# Fitting a nanobody to a bacterial Aha1-like domain

A tryptophan on a helix of the target, together with a phenylalanine and an isoleucine, offers a binder an oily patch in a site otherwise dotted with acidic loops. The target is a bacterial protein with an Activator of Hsp90 ATPase homologue 1/2-like C-terminal domain, and the binder is a nanobody. All structures and outcomes here were predicted by computer, and none was measured.

Target sequence: MDPITVQTVVKAPLDHVWKCWTTPEDINSWAFASADWEARESVNDVVTGGTFNTVMAAKDGSAAFDFSGVYTVVEEGSLIEYDLDDQRHVVVKFTETPEGVIVTQTFDPESENARDMQQEGWQAILNNFKSYAERTVR

Starting nanobody: QVQLVESGGGLVQPGGSLRLSCAASGFTFSSYWMNWYRQVPGQGLEWVTSISEKGSTNYADSVKGRFTVSRDNPKSTVSLQMNSLKPEDTGVYYCMALYKPPSLYKHWGQGTQVTVSS

This is the structural model for those sequences.
């Protein structure tokens, strides 16, 4: 299946954007799509061959999932690639522009849900990242 | 076509028992968390219990010790055994199948009525 791409522009310096994307305490603050969900217990070894895990949980107790994988490429400040536990590949690019940092995620879709629904879910988390990174810039 | 069909609701006296069932089709049942929610008259939708794809369970405090959730993956069913029923358990009970984030898609059933009354 063809990969799906989502993106946003983060109006913050690249080193702040990278820190927010990769620091476990920051990840816990943005790695969810809506206020009904939370992220917790993030661990992140952001090097090629390193692993990561975030618990993504519904606040009402209805679910708690592990979002985890293994990094296949890490180029500090510009590129992250990883394989999710179900073998789906994800590419994250960080591109500096005069308007801010373009963060682009391209991911292999899963087969259970419509492409539009998957795109919407991944975009919502990315939008939450943008909001978090912009309000925490110093 | 995804379907979730609840059954087993009815009228029961306080202290009684009911067993609800939810039959699923049209998706990979074993990959989903299964949930029971209820719509209580005069209140919003309330989470009751969940069972993970691996069989781990969690319960709302109001039903803990009285309700037991289970799943049968070969039959694509989830069940809710409700014991020691109280009038406040009255409501429409919904089955919900939840796919993992980021997709985080939910499939809902149409509900089954449970009435606990003398």
């Amino acid at each position: 299946m063809d990969p799906i791409t989502v993106q946003t522009v983060v109006k913050a310096p690249l080193d702040h954007v990278w820190k927010c994307w990769t620091t476990p305490e920051d990840i816990n603050s943005w790695a969810f799509a809506s206020a009904d969900w939370e992220a917790r217990e993030s661990v992140n070894d952001v090097v090629t061959g390193g692993t990561f895990n975030t618990v993504m949980a519904a606040k009402d107790g209805s679910a708690a999932f592990d979002f985890s994988g293994v990094y296949t490429v890490v180029e500090e400040g510009s590129l992250i690639e990883y394989d999710l536990d179900d073998q789906r590949h994800v590419v994250v690019k960080f591109t500096e522009t005069p308007e801010g940092v373009i963060v682009t995620q391209t991911f292999d879709p899963e087969s259970e849900n419509a492409r539009d629904m998957q795109q919407e879910g991944w975009q919502a988390i990315l939008n939450n990242f943008k909001s978090y990174a912009e309000r925490t810039v110093r | 076509q995804v379907q979730l069909v609840e059954s087993g609701g009815g009228l029961v006296q306080p202290g009684g028992s009911l067993r609800l069932s939810c039959a699923a089709s049209g998706f990979t049942f074993s990959s989903y968390w299964m949930n029971w929610y209820r719509q209580v008259p005069g209140q919003g939708l309330e989470w009751v219990t969940s069972i993970s794809e691996k069989g781990s369970t969690n319960y709302a405090d109001s039903v803990k010790g009285r309700f037991t959730v289970s799943r049968d993956n070969p039959k694509s069913t989830v069940s809710l055994q409700m014991n020691s029923l109280k009038p406040e358990d009255t409501g429409v009970y919904y089955c919900m199948a939840l796919y993992k984030p980021p997709s985080l898609y939910k499939h809902w059933g149409q509900g089954t009525q449970v009435t606990v009354s003398s």

Numbering runs sequentially along each chain, without an antibody scheme. The nanobody's CDR3 loop laid P102 against that patch (target F67, W122 and I125). Its CDR1 reached target E112, while W33 and its neighbours met target residues D60 to F65. Each design added mutations to the working design, the best so far, and was compared with it.

## CDR3 and the S62 loop

Y99K with Y105W was expected to reduce affinity sharply. Y99 had rested against target E110 and E112. The lysine formed a salt bridge with E112, and W105 added target N113 to its contact with M117. However, binder K100 lost its salt bridge to target D86, and S103 its hydrogen bond to E110, so the new bonding came with losses nearby.

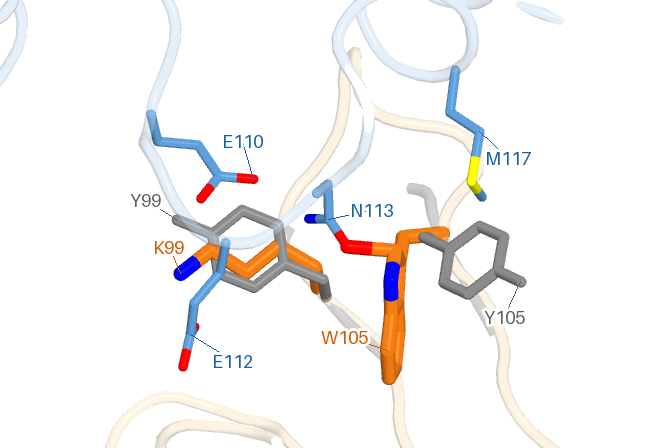
Y99K and Y105W beside target E110, E112, N113 and M117, with old side chains gray, new ones orange and target residues blue. The close-ups each come from a single predicted structure, whose polar contacts are dashed; only those that persist from model to model count as bonds in the text.

The next design combined S50P, L104D and Y105W, and predicted affinity fell. P50 only grazed target S62, where serine had packed. D104 added a hydrogen bond to target W37, and W105 stayed on M117. Binder L98 and P102 lost touch with target F65 and F67, respectively, perhaps a poor trade for new polar contacts.

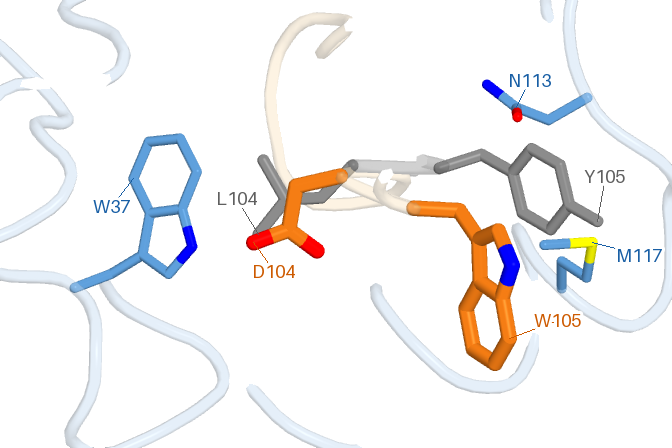
L104D and Y105W near target W37, N113 and M117.

For N35Q, S50N and K100W, a large drop in affinity was expected. The variant could not be placed reliably, so its contacts are unknown. The original N35 and S50 had met target S62, and K100 had formed the salt bridge to D86, which tryptophan cannot make.

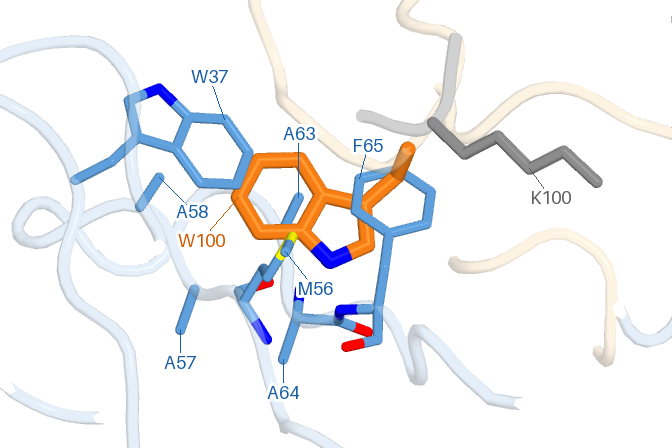
K100W, laid onto the earlier design's pose, near target W37, M56 and F65.

Together, S50N, P101S and L104F were expected to reduce affinity. N50 hydrogen-bonded to the target backbone at G61 and S62, and F104 spread from target W37 to A33 and I125. But S101 swapped proline's packing on target M56 and F65 for a hydrogen bond to E110. Binder W33 and L98 also left F65, and uncovering that ring may have outweighed the gains.

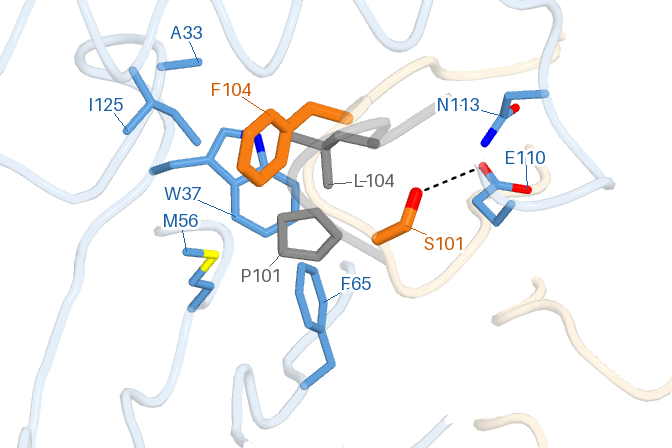
P101S and L104F among target A33, W37, M56, F65, E110 and I125.

Predicted affinity dropped steeply with W33M and S50T. The broad tryptophan had covered target S62 through F65, whereas methionine reached only A63 and F65. T50 bonded to the backbone of S62, but binder N35 let go of that residue, and Y32 lost its hydrogen bond to target E112.

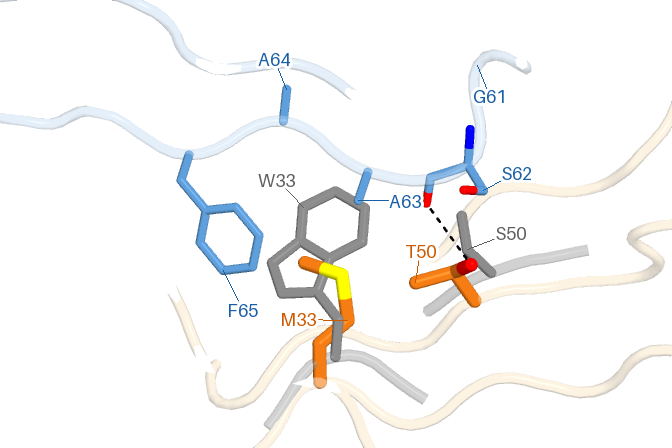
W33M and S50T along target G61 to F65.

## The helix and its hydrophobic patch

N58T, S103Y and L104W were expected to reduce affinity greatly. Position 58 still just brushed target G61. Y103 kept serine's hydrogen bond to target E110 and added others to R88 and Q118, while W104 left target W37 for A33, E120, G121 and A124. Bulk may have displaced useful contacts, since the binder's Y32 bond to E112 and L98 packing on F65 also went.

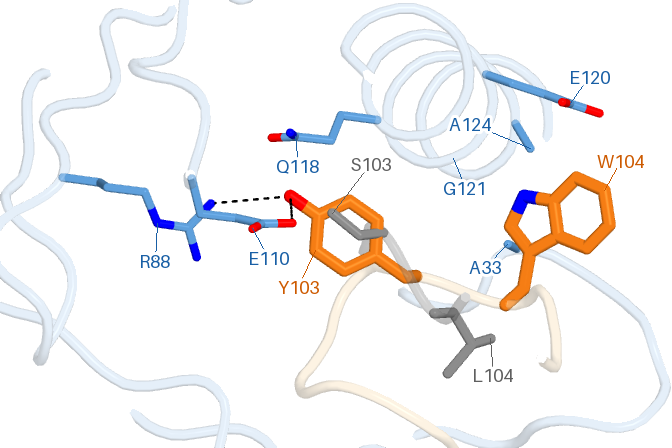
S103Y and L104W with target A33, R88, E110, Q118 and G121.

Two methionines, L98M and P102M, brought a large predicted loss of affinity. M98 kept target W37 but lost F65, as did binder K100. M102 touched the same F67, W122 and I125 as proline. Contacts alone hardly explain the size of the loss, though proline's rigid ring may have helped shape the loop.

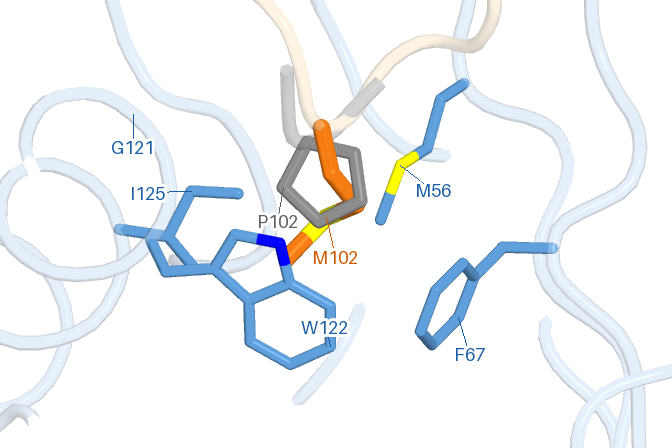
P102M against target F67, W122 and I125.

## Around the A63–F65 strand

The combination of W33M, S50L and N58Q was expected to cut affinity severely. No dependable binding arrangement emerged. It had removed the binder's wide aromatic cover on this strand and crowded a leucine into serine's place beside target S62.

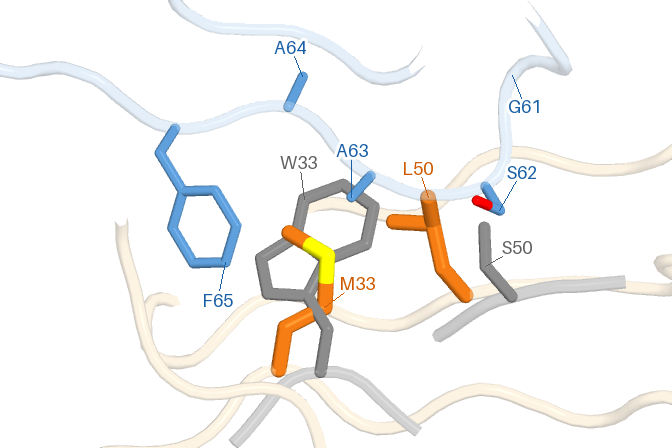
W33M and S50L near target G61 to F65.

Pairing W33A with Y99F also lowered predicted affinity greatly, and left the pose uncertain. Alanine has little with which to replace tryptophan's packing, and phenylalanine lacks the hydroxyl of the tyrosine that had sat by target E110 and E112.

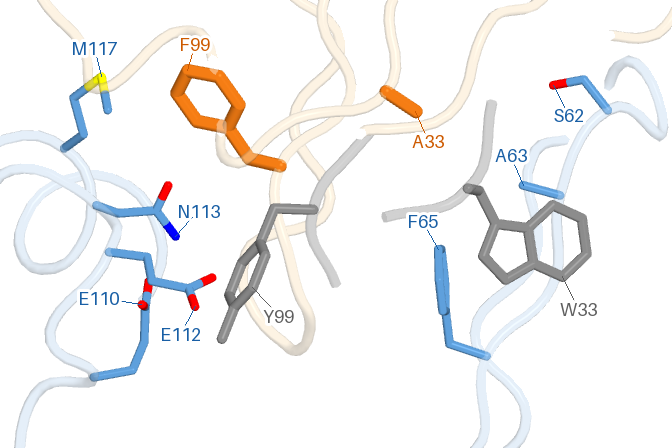
W33A and Y99F with target A63, F65, E110 and E112.

With W33T, S50T and Y99H, expected affinity was again far lower. The complex was too uncertain to read contacts from. Every replacement of binder W33 had now fared badly, suggesting that the strand suits a large flat ring, although none was tested alone.

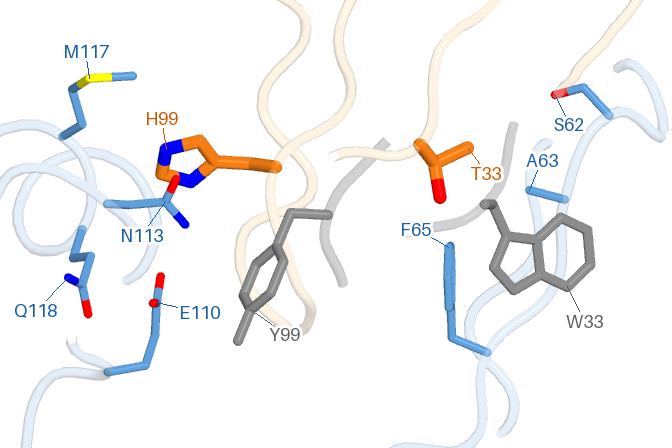
W33T and Y99H with target S62, A63, F65 and E110.

## The S62 loop and the W122 patch

S50L, N58S and P102N were expected to reduce affinity drastically. This variant found no convincing fit either. A polar asparagine would plausibly be a poor match for target F67, W122 and I125, where proline had packed.

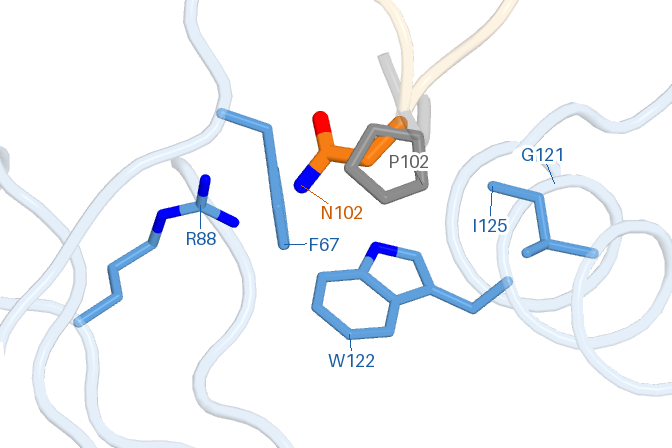
P102N near target F67, W122 and I125.

A steep fall in predicted affinity followed S50Q and P102M. Without a trustworthy pose, the cause stayed open. Both mutations put long, flexible side chains where compact ones had met target S62 and the W122 patch.

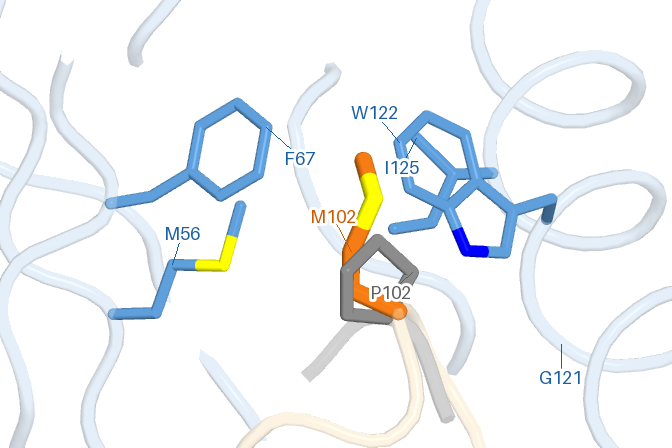
P102M beside target M56, F67, W122 and I125.

## Target N113, E112 and the loop around S62

N58M with Y105N was expected to enhance affinity. Where N58 had barely reached target G61, methionine packed on S62 and A63. N105 kept tyrosine's contact with target M117 and added a hydrogen bond to N113, a natural pairing of amides. Binder S50 gained a bond to the S62 backbone and P102 reached G121, although W33 and N35 lost their hold on S62. Either mutation could have supplied the benefit, and both entered the working design.

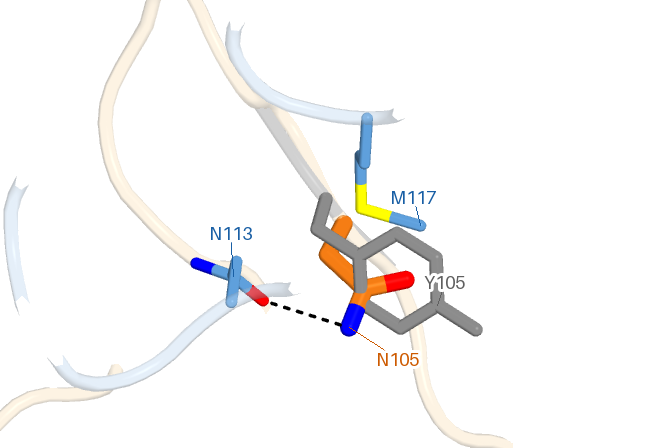
Y105N beside target N113 and M117.

On that background, S50G and Y99F lowered expected affinity. Glycine gave up serine's hydrogen bond to the backbone of target S62, while F99 still lay against E110 and E112. The missing bond is the visible cost, but tyrosine's hydroxyl may also have mattered.

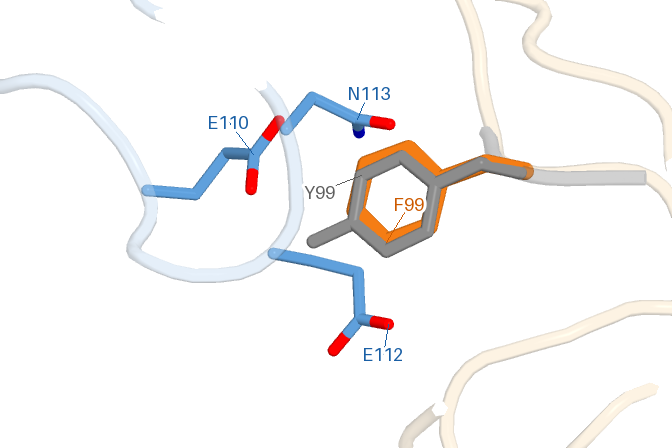
Y99F against target E110, E112 and N113.

T28V and Y99N were expected to reduce affinity substantially. Valine matches threonine's shape but lacks its hydroxyl, and V28 merely packed on target E112, losing both side-chain and backbone hydrogen bonds. N99 left the two glutamates for target N113, and binder Y32 also stopped bonding to E112. Stripping that carboxylate of its partners was probably costly.

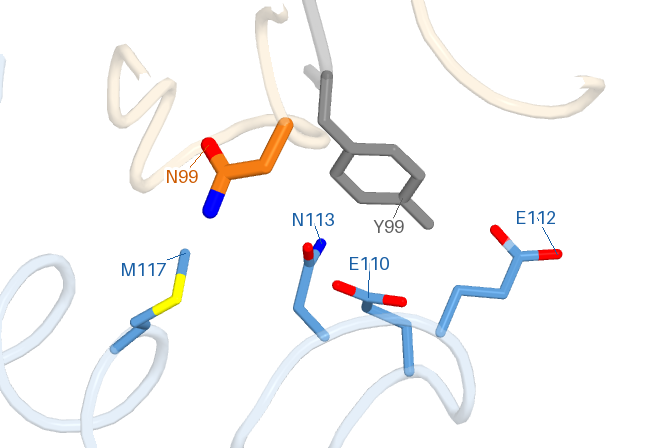
Y99N near target E110, E112, N113 and M117.

Predicted affinity rose with Y32W, N35F and S103T. W32 preserved the hydrogen bond to target E112 and packed on N113. F35 settled on target S62 and A63, where asparagine had been left with only a glancing contact. T103 traded serine's bond to target E110 for packing on N113, M117 and Q118. Broader packing with E112 still bonded may explain the gain, and all three joined the working design.

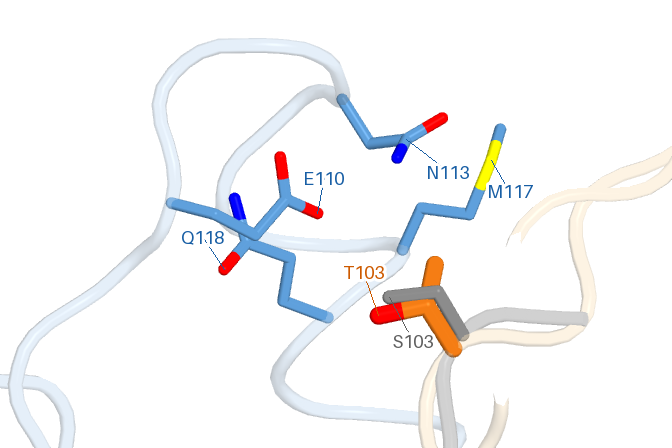
S103T among target E110, N113, M117 and Q118.

## The glutamates E110 and E112

L98F with Y99D was expected to reduce affinity heavily. F98 retained leucine's contacts with target W37 and F65. D99 hydrogen-bonded to target N113, but it abandoned tyrosine's packing and put a negative charge near E110, a likely source of repulsion.

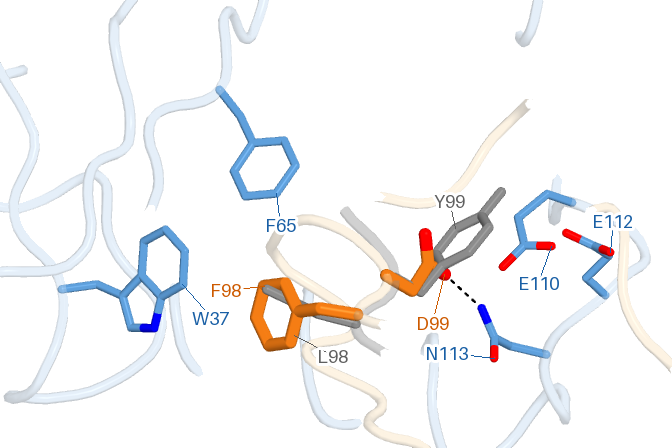
L98F and Y99D with target W37, F65, E110, E112 and N113.

For F27R and Y99R, the prediction was reduced affinity. R27, like the phenylalanine before it, only skimmed target E112. R99 packed on E112 but lost E110 and N113, and neither arginine formed a salt bridge. Binder W32, W33 and M58 each shed a contact too. Positive charge near an acidic loop apparently was not enough.

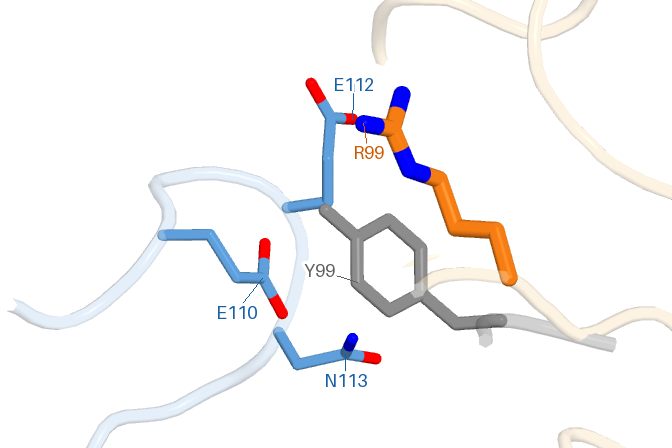
Y99R beside target E110, E112 and N113.

## The whole interface

The best design carried Y32W, N35F, N58M, S103T and Y105N. Its interface was modelled with confidence, and its expected affinity was far above the starting nanobody's.

Final nanobody: QVQLVESGGGLVQPGGSLRLSCAASGFTFSSWWMFWYRQVPGQGLEWVTSISEKGSTMYADSVKGRFTVSRDNPKSTVSLQMNSLKPEDTGVYYCMALYKPPTLNKHWGQGTQVTVSS

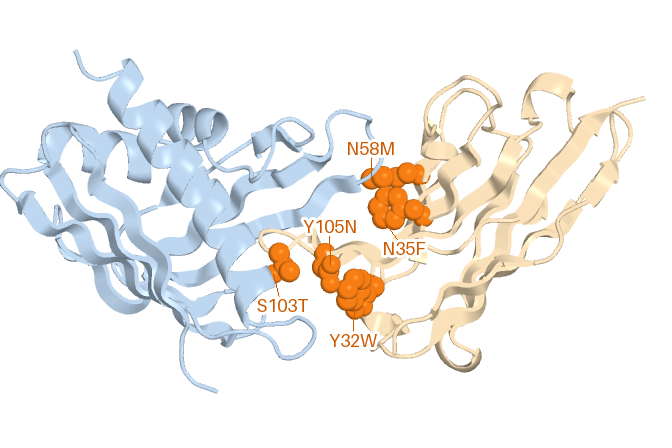
The final complex, with the target pale blue, the binder pale orange and side chains that differ from the start as orange spheres.

Because mutations always came in groups, preferences at single positions are inferences. The predictions favor a hydrophobic core: binder P102 on target F67, W122 and I125, P101 on M56 and F65, and L98 and L104 on W37. Along target S62 to F65, they favor the broad ring of binder W33, nonpolar F35 and M58, and a small S50 bonding to the backbone.

At the polar edge, they favor hydrogen-bond donors at binder 28 and 32 for target E112, tyrosine at 99, and K100 paired with target D86. Compact polar side chains, T103 and N105, suit target N113 and M117. They weigh against shrinking binder W33, replacing either CDR3 proline, putting either charge at 99, or adding bulk at the expense of contact with target F65.